Shaping an antibody Fv against Selenoprotein M

This site on Selenoprotein M from Cimicoidea mixes oily side chains with charges of both signs, so a binder must cover the hydrophobic surface without stranding the charged groups beside it. All structures and binding outcomes here are computed predictions, untested by experiment.

Target: MQAVFHLIALILLHAHASLQDEPDIEGVAFAEVQSCQGCQLRGLPEVKSFIFEDVPLYGENVVFKKVQGAPPELILYDGENKELKRIALREYTRRGCNELMELYGFKKREKSEL

Starting Fv: VH: EVQLVQSGAEVKKPGASVKVSCKASGYTSTFRWLYWVRQAPGQGLEWIGEIEAGSGRTNFNEKFKSRATLTVDTSTSTAYLELSSLRSEDTAVYYCARQQPKNYWGQGTLVTVSS VL: DIQMTQSPSSLSASVGDRVTITCKASQNIYSYLAWFQQKPGKAPKGLIRSATSLRSGVPSRFSGSGSGTDFTLTISSLQPEDFATYYCQQYGDLPLTFGQGTKVEIK

Structure prediction before any mutation:
């Protein structure tokens, strides 16, 4: 019990200064998914499904931006539009892409239908 | 609050060039993508192109690609559209816009091309 | 280029009416459609993105629906301040293209 508390306290203490670990969730406000429509998505059907079927469901803080010739990437911004992180999506599954979005605090809108 | 403030109205002769500025002011002056859209008198909206501030990458409507130049000066938070070889058909209100985090549009710049 | 066709080109309606504007894309744009409102002499204002997502600060009487090629903007109870021209815009493919506009007049 004490060791877990000290570890949690140490993690929280470093969260505001600088994180070396994956979850620098603090400050992430916006996400942009960049890709070409076709050329870099051949052979990546799960990433393509994420881009065209899932991304629109994430509300106004998540956008798709078509960029000619671009590989599929997830870019994370702070509330002042400063780029915080850029993640290549080529190696991700559709589920993996959505889990990555949730990790950084983005949630899909629920449909009001069944 | 962010405002996009554009340069004033211009009157140009055919064949000339025009350079319209768009300055972001306020707390979040950093662009991600800045869009340029025009509207001829009594007409609809036409997308000219867009620029990503950090990279300088652009997407253009092919109709304008040979005559339009988009730039961003990040030190002054100012974007520019330069349109060359002007024709009377280029008479329009030119808007800059930002879609993220919120939808912001400049007030528009009337460019009139006439002899 | 993806053509965006709006219907109707103009309409007249009374305060309180339900108004429906349609937008048809010449190719599949998935849900990558935005709606804009423009009042005379003013810059456009974004209403909806991703076909259905209401932008913050936009009254809840506005809603969007559709995916693929057929999209609808609905105003559930028209108000006097809703007199404007409405544009759809696709952003699923380059170049970005607008519909021709729908002028809404209030009787």
């Amino acid at each position: 019990m004490q060791a877990v508390f000290h570890l949690i306290a140490l993690i929280l203490l470093h969260a505001h200064a600088s994180l070396q670990d994956e979850p620098d969730i603090e400050g992430v406000a916006f996400a942009e998914v960049q890709s070409c429509q076709g050329c870099q998505l051949r052979g990546l059907p799960e990433v393509k499904s994420f881009i065209f079927e899932d991304v629109p469901l994430y509300g106004e803080n998540v956008v798709f931006k078509k960029v000619q010739g671009a590989p599929p990437e997830l870019i994370l911004y702070d509330g002042e539009n400063k780029e915080l992180k850029r993640i290549a999506l080529r190696e991700y599954t559709r589920r993996g892409c959505n889990e990555l979005m949730e990790l950084y605090g983005f949630k899909k809108r629920e449909k009001s239908e069944l | 609050e962010v405002q996009l403030v554009q340069s004033g109205a211009e009157v140009k002769k055919p064949g000339a060039s025009v350079k319209v500025s768009c300055k972001a002011s306020g707390y979040t002056s950093t662009f991600r993508w800045l869009y340029w859209v025009r509207q001829a008198p009594g007409q609809g909206l036409e997308w000219i192109g867009e620029i990503e501030a950090g990279s300088g990458r652009t997407n253009f409507n092919e109709k304008f690609k040979s005559r339009a130049t988009l730039t961003v000066d990040t030190s002054t938070s100012t974007a520019y559209l330069e349109l060359s070889s002007l024709r009377s058909e280029d008479t329009a209100v030119y808007y800059c816009a930002r879609q993220q985090p919120k939808n912001y549009w400049g007030q528009g710049t009337l460019v009139t091309v006439s002899s | 280029d993806i053509q965006m066709t709006q219907s109707p080109s103009s309409l007249s309606a009374s305060v309180g009416d339900r108004v429906t504007i349609t937008c048809k894309a010449s190719q599949n744009i998935y849900s990558y459609l935005a709606w804009f409102q423009q009042k005379p002499g003013k810059a456009p204002k974004g209403l909806i993105r991703s076909a259905t997502s209401l932008r913050s600060g936009v009254p809840s009487r506005f809603s969007g629906s559709g995916s693929g090629t057929d999209f609808t903007l609905t105003i559930s109870s028209l108000q006097p301040e809703d007199f404007a021209t409405y544009y759809c815009q696709q952003y699923g493919d380059l170049p970005l293209t607008f519909g021709q506009g729908t002028k809404v007049e209030i009787k």

Binder residues are marked HC (heavy chain) or LC (light chain), and unmarked residues are the target's. Numbering is sequential along each chain. Every round is built on and compared with the current lead, initially the starting design.

What does HC R32L/R98Q do? HC Arg32 forms a salt bridge with Glu32 and lies against Tyr77 and Asn81, while HC Arg98 grazes Asn81. Predicted affinity holds level, and the lead stays. HC Leu32 rests on Phe30, Tyr77 and Asn81, so hydrophobic contact may offset the lost charge pair.

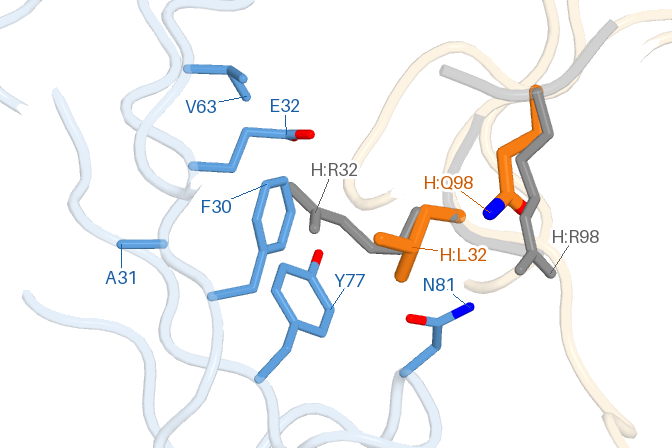
HC R32L/R98Q near Phe30, Glu32, Tyr77 and Asn81, with old side chains gray, new ones orange and target residues blue. These views use one predicted model apiece and draw its polar contacts as dashes; a bond that most other predictions lack is treated as absent in the text.

How does HC R32Y/LC Y32L/LC R49A fare? Besides HC Arg32, it replaces LC Tyr32, which covers Phe52, Pro56 and Phe64 and hydrogen-bonds to the Ile51 backbone, and framework LC Arg49, which bonds to the Gly59 and Val62 backbone. Predicted affinity falls sharply. No reliable pose emerges, perhaps because two anchors disappear together.

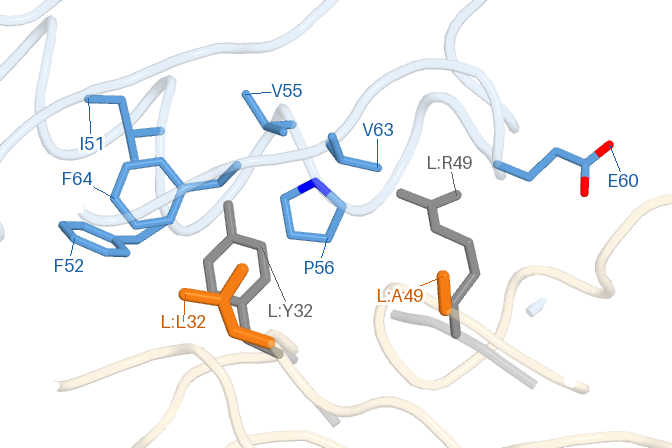
LC Y32L/R49A near Ile51, Phe52, Pro56, Glu60 and Phe64.

What about LC Y91M, where the tyrosine only brushes Phe64? The predicted effect is neutral, and the change is set aside. Methionine finds no lasting contact, suggesting this ring contributes little.

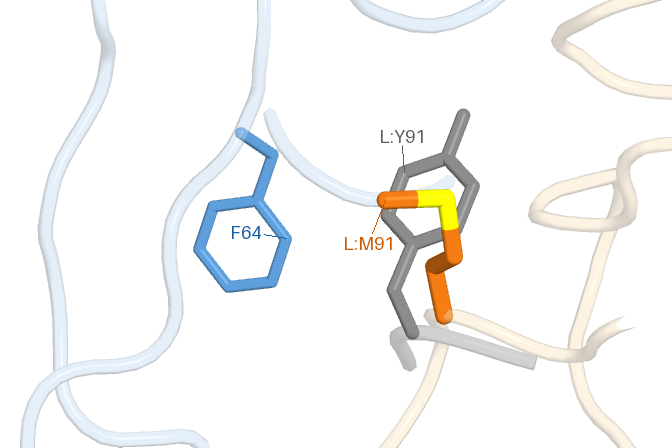
LC Y91M beside Phe64.

What follows from HC F31N/LC S53E/LC L94W? HC Phe31 skims Asn81, LC Ser53 skims Glu60 and Arg109, and LC Leu94 leans on Lys66. The variant scores far below the lead, with no dependable pose. An acid beside Glu60 or a bulky ring beside Lys66 could be responsible, but neither is tested alone.

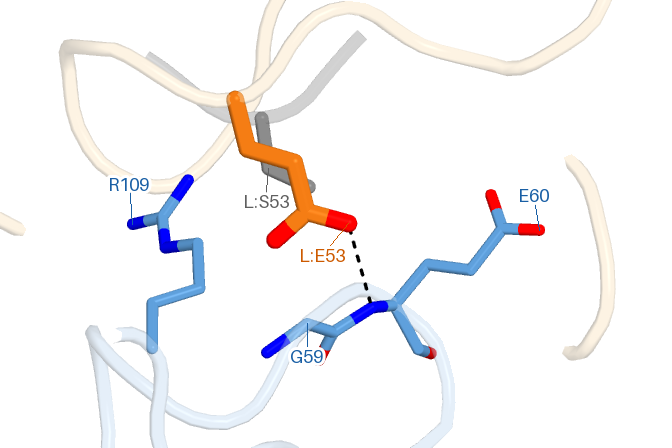
LC S53E near Gly59, Glu60 and Arg109.

How do the rings exchanged in HC W33H/LC Y30F compare? HC Trp33 lies across Lys65 and Val67 and hydrogen-bonds to Glu32, while LC Tyr30 meets Phe52. The predicted effect is strongly negative, and the pose becomes uncertain. Histidine offers less surface and phenylalanine lacks a hydroxyl, so either loss might matter.

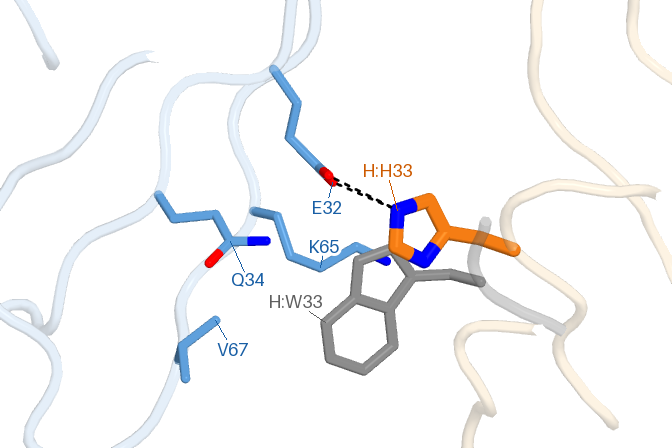
HC W33H near Glu32, Gln34, Lys65 and Val67.

What happens with HC T28G/LC T52S/LC L94T? HC Thr28 grazes Glu80, LC Thr52 hydrogen-bonds to Arg109, and LC Leu94 touches Lys66. Predicted affinity hardly moves, leaving the lead in place. LC Ser52 loses the Arg109 bond while LC Thr94 gains one to Lys66, possibly an even trade.

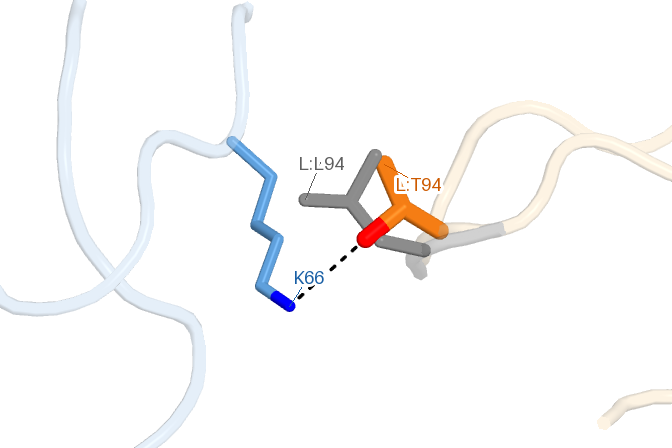
LC L94T beside Lys66.

Where does LC S53T/Y91A leave the design? The old residues make only light contact, LC Ser53 with Glu60 and Arg109, and LC Tyr91 with Phe64. Predicted affinity rises, making this the current lead. LC Thr53 settles against Gly59 and Glu60, and LC Arg49 gains contact with Val63 and the Glu60 backbone. Since the alanine holds no contact, threonine's extra methyl is the likelier contributor.

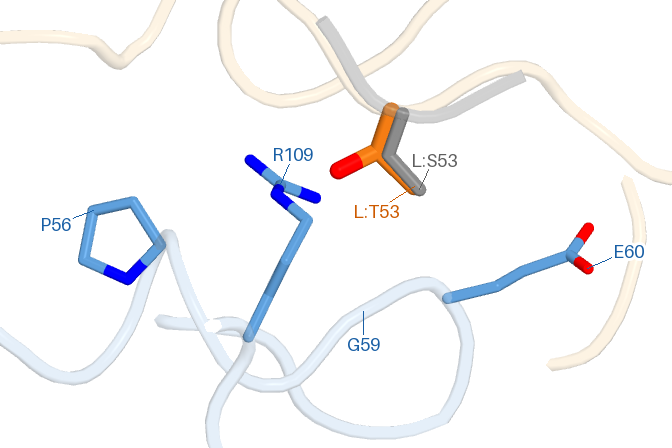
LC S53T near Pro56, Gly59, Glu60 and Arg109.

What comes of HC R57W/LC Y32F/LC D93S? HC Arg57 hydrogen-bonds to Gln34 and sits near the like-charged Arg86, LC Tyr32 bonds to the Ile51 backbone, and LC Asp93 touches Gln37 and pairs with Lys66. Predicted affinity drops steeply, and no trustworthy pose remains. Both replacements of LC Tyr32 remove its hydroxyl, which may matter, though each comes with other changes.

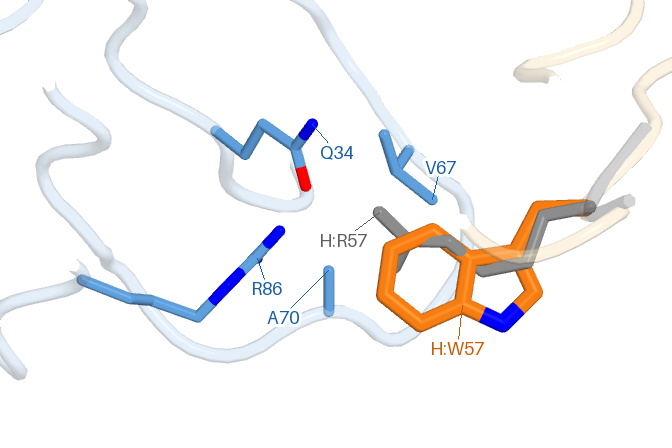
HC R57W, laid onto the earlier design's pose, near Gln34, Val67 and Arg86.

What is the effect of HC Q100F/LC L94D? HC Gln100 rests on Val63, and LC Leu94 on Lys66. The pair scores above the lead and replaces it. HC Phe100 spreads over Phe30, Asn61, Val62 and Val63, while LC Asp94 adds a salt bridge to Lys66, although HC Arg32 loses its bridge to Glu32. A ring on a largely hydrophobic patch and an acid beside lysine both plausibly help.

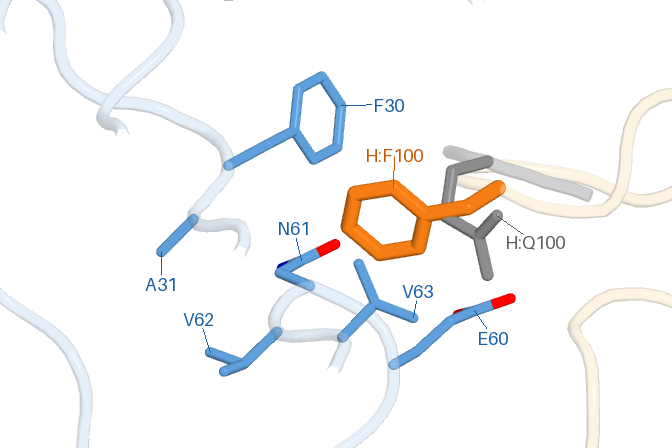
HC Q100F near Phe30, Asn61, Val62 and Val63.

What does LC D93S do alone, given that the aspartate touches Gln37 and pairs with Lys66? Predicted affinity is essentially unchanged, so the aspartate stays. Serine barely reaches either partner, but LC Asp94 may now satisfy Lys66 by itself.

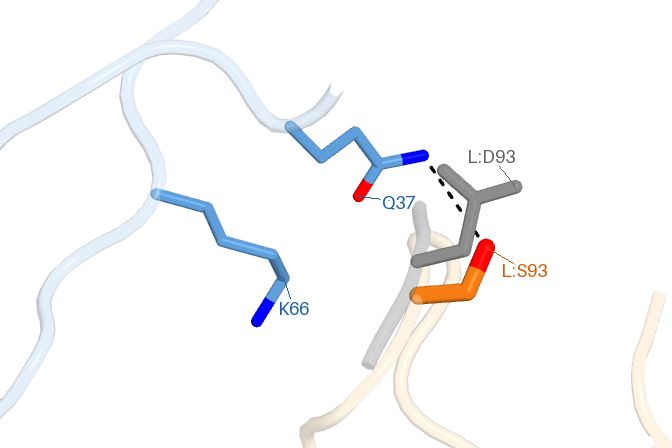
LC D93S near Gln37 and Lys66.

And HC F31L, where the phenylalanine now just skims Tyr77? The variant scores level with the lead and is not kept. Leucine makes no persistent contact, consistent with a peripheral position.

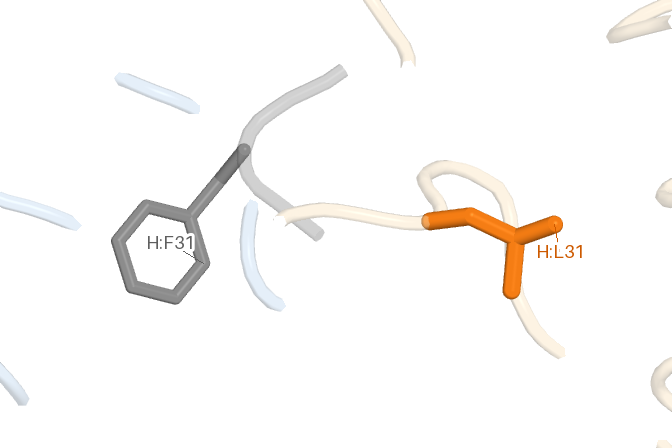
HC F31L, with the old binder laid onto the new pose and no target residue close enough to draw.

How does the site respond to LC G92L/D94K? The LC Gly92 backbone hydrogen-bonds to Gln37, and LC Asp94 pairs with Lys66. The predicted effect is negative. LC Leu92 brushes Gln37, Phe52, Phe64 and Lys66, LC Lys94 loses touch with the target, and HC Trp33 lets go of Glu32 and Val67. Placing a positive charge beside Lys66 is the probable cost.

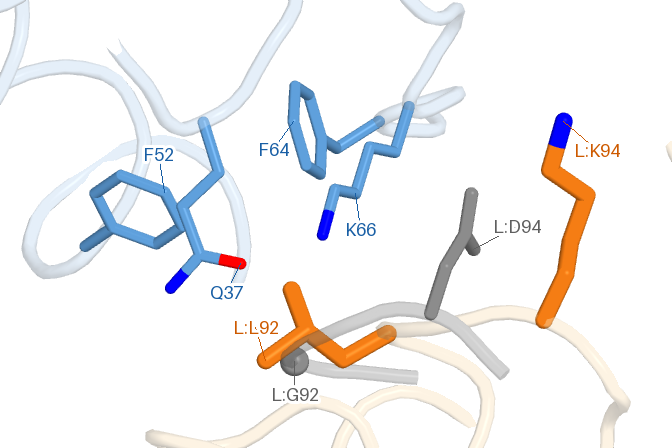
LC G92L/D94K near Gln37, Phe52, Phe64 and Lys66.

What does HC S29N/R98N bring? In the current lead, HC Ser29 hydrogen-bonds to the Asn81 backbone, and HC Arg98 grazes that residue. Predicted affinity stays about the same, as does the lead. HC Asn29 only skims Glu80 and Asn81, and HC Asn98 holds no contact, so this edge seems tolerant.

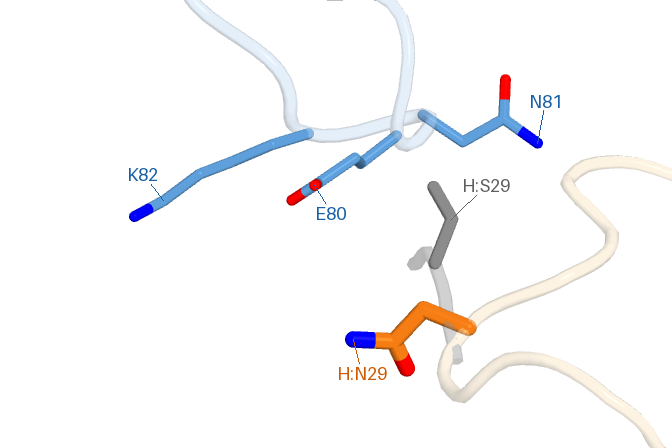
HC S29N near Glu80, Asn81 and Lys82.

What happens when LC Y30L replaces the tyrosine resting on Phe52? Predicted affinity falls a long way. Leucine still meets Phe52, and LC Asp93 loses Gln37, but the contacts do not explain so large a drop. Tyrosine's ring, hydroxyl or both may be needed, which would also fit the earlier round containing LC Y30F.

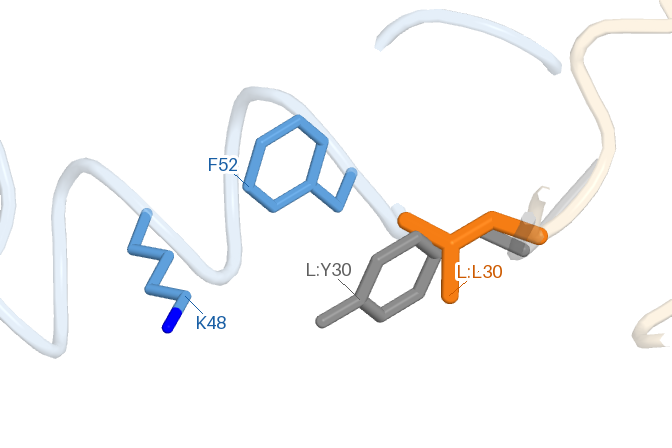
LC Y30L near Lys48 and Phe52.

How does HC K102R/LC R55L/LC A91Y turn out? HC Lys102 and LC Ala91 have no lasting contacts, and LC Arg55 grazes Glu60. The predicted effect is positive, and all three changes enter the lead. HC Arg102 forms a salt bridge with Glu60 and a hydrogen bond with Asn61, LC Leu55 lies against Glu60, and the restored LC Tyr91 brushes Phe64. Hydrogen bonds to Glu32, Gln34 and the Lys66 backbone are lost, but better enclosure of Glu60 may outweigh them.

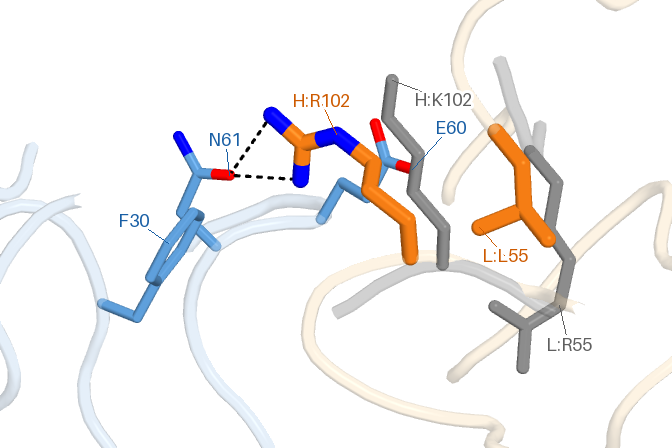
HC K102R/LC R55L near Phe30, Glu60 and Asn61.

What of LC G92V, where the glycine now barely reaches Gln37? Predicted affinity rises, and the lead takes the valine. It lightly touches Gln37, Phe52, Phe64 and Lys66, which explains little. It may fill a gap or stiffen the loop. Leucine made similar contacts, but the accompanying charge reversal obscures its effect.

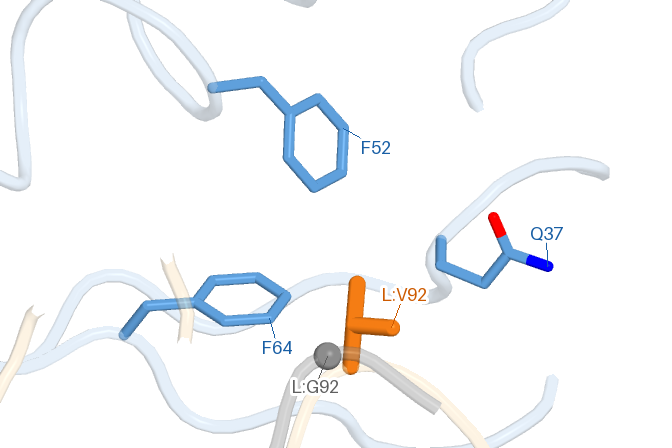
LC G92V near Gln37, Phe52 and Phe64.

What results from HC R57E/P101N? HC Arg57 now lies on Val67, and HC Pro101 on Phe30. The variant scores below the lead. HC Glu57 only grazes Val67 and Gln68. HC Asn101 keeps Phe30, but HC Phe100 trades Ala31, Asn61 and Val62 for Tyr77 and Asn81, so the proline may have been positioning that ring.

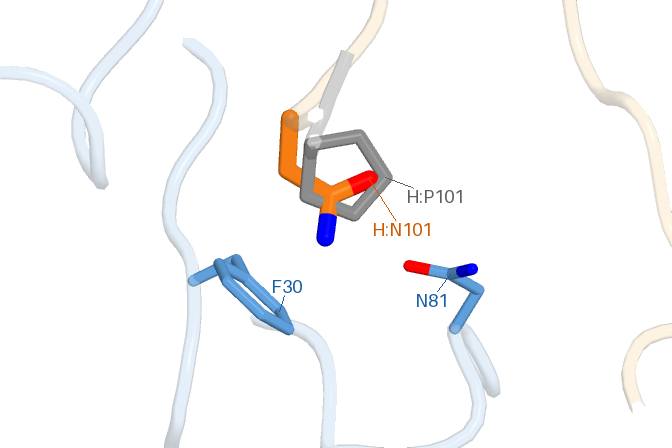
HC P101N near Phe30 and Asn81.

The best design carries HC Q100F/K102R and LC S53T/R55L/G92V/L94D. It scores far above the start, with a confidently predicted interface.

Final Fv: VH: EVQLVQSGAEVKKPGASVKVSCKASGYTSTFRWLYWVRQAPGQGLEWIGEIEAGSGRTNFNEKFKSRATLTVDTSTSTAYLELSSLRSEDTAVYYCARQFPRNYWGQGTLVTVSS VL: DIQMTQSPSSLSASVGDRVTITCKASQNIYSYLAWFQQKPGKAPKGLIRSATTLLSGVPSRFSGSGSGTDFTLTISSLQPEDFATYYCQQYVDDPLTFGQGTKVEIK

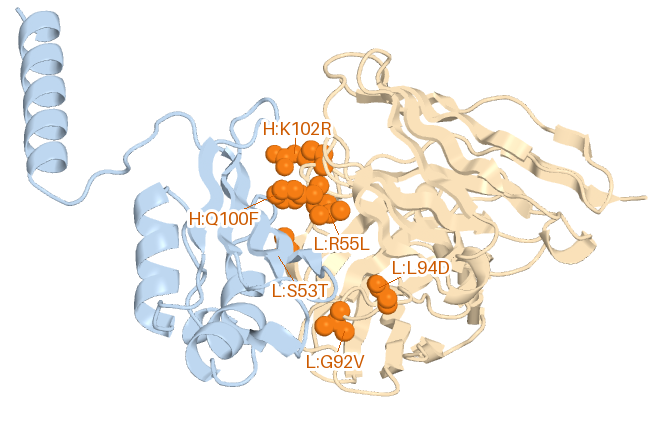
The final complex, with the target pale blue, the binder pale orange and side chains that differ from the start as orange spheres.

The predictions favor aromatic cover at three places: LC Tyr30 and LC Tyr32 over the patch formed by Phe52, Pro56 and Phe64; HC Phe100, backed by HC Pro101, over Phe30 and Val63; and HC Trp33 over Lys65 and Val67. They also favor opposite charges, with HC Arg102 at Glu60, HC Glu50 at Lys65 and LC Asp94 at Lys66. LC Arg49, LC Thr53 and LC Leu55 surround Glu60, and a compact valine suits LC position 92.

The models argue against leucine at LC position 30 and, less certainly because those changes came in groups, against trimming LC Tyr32, LC Arg49 or HC Trp33, losing HC Pro101, or placing like charges beside Glu60 or Lys66. Single changes at HC position 31 and LC positions 91 and 93 make little predicted difference.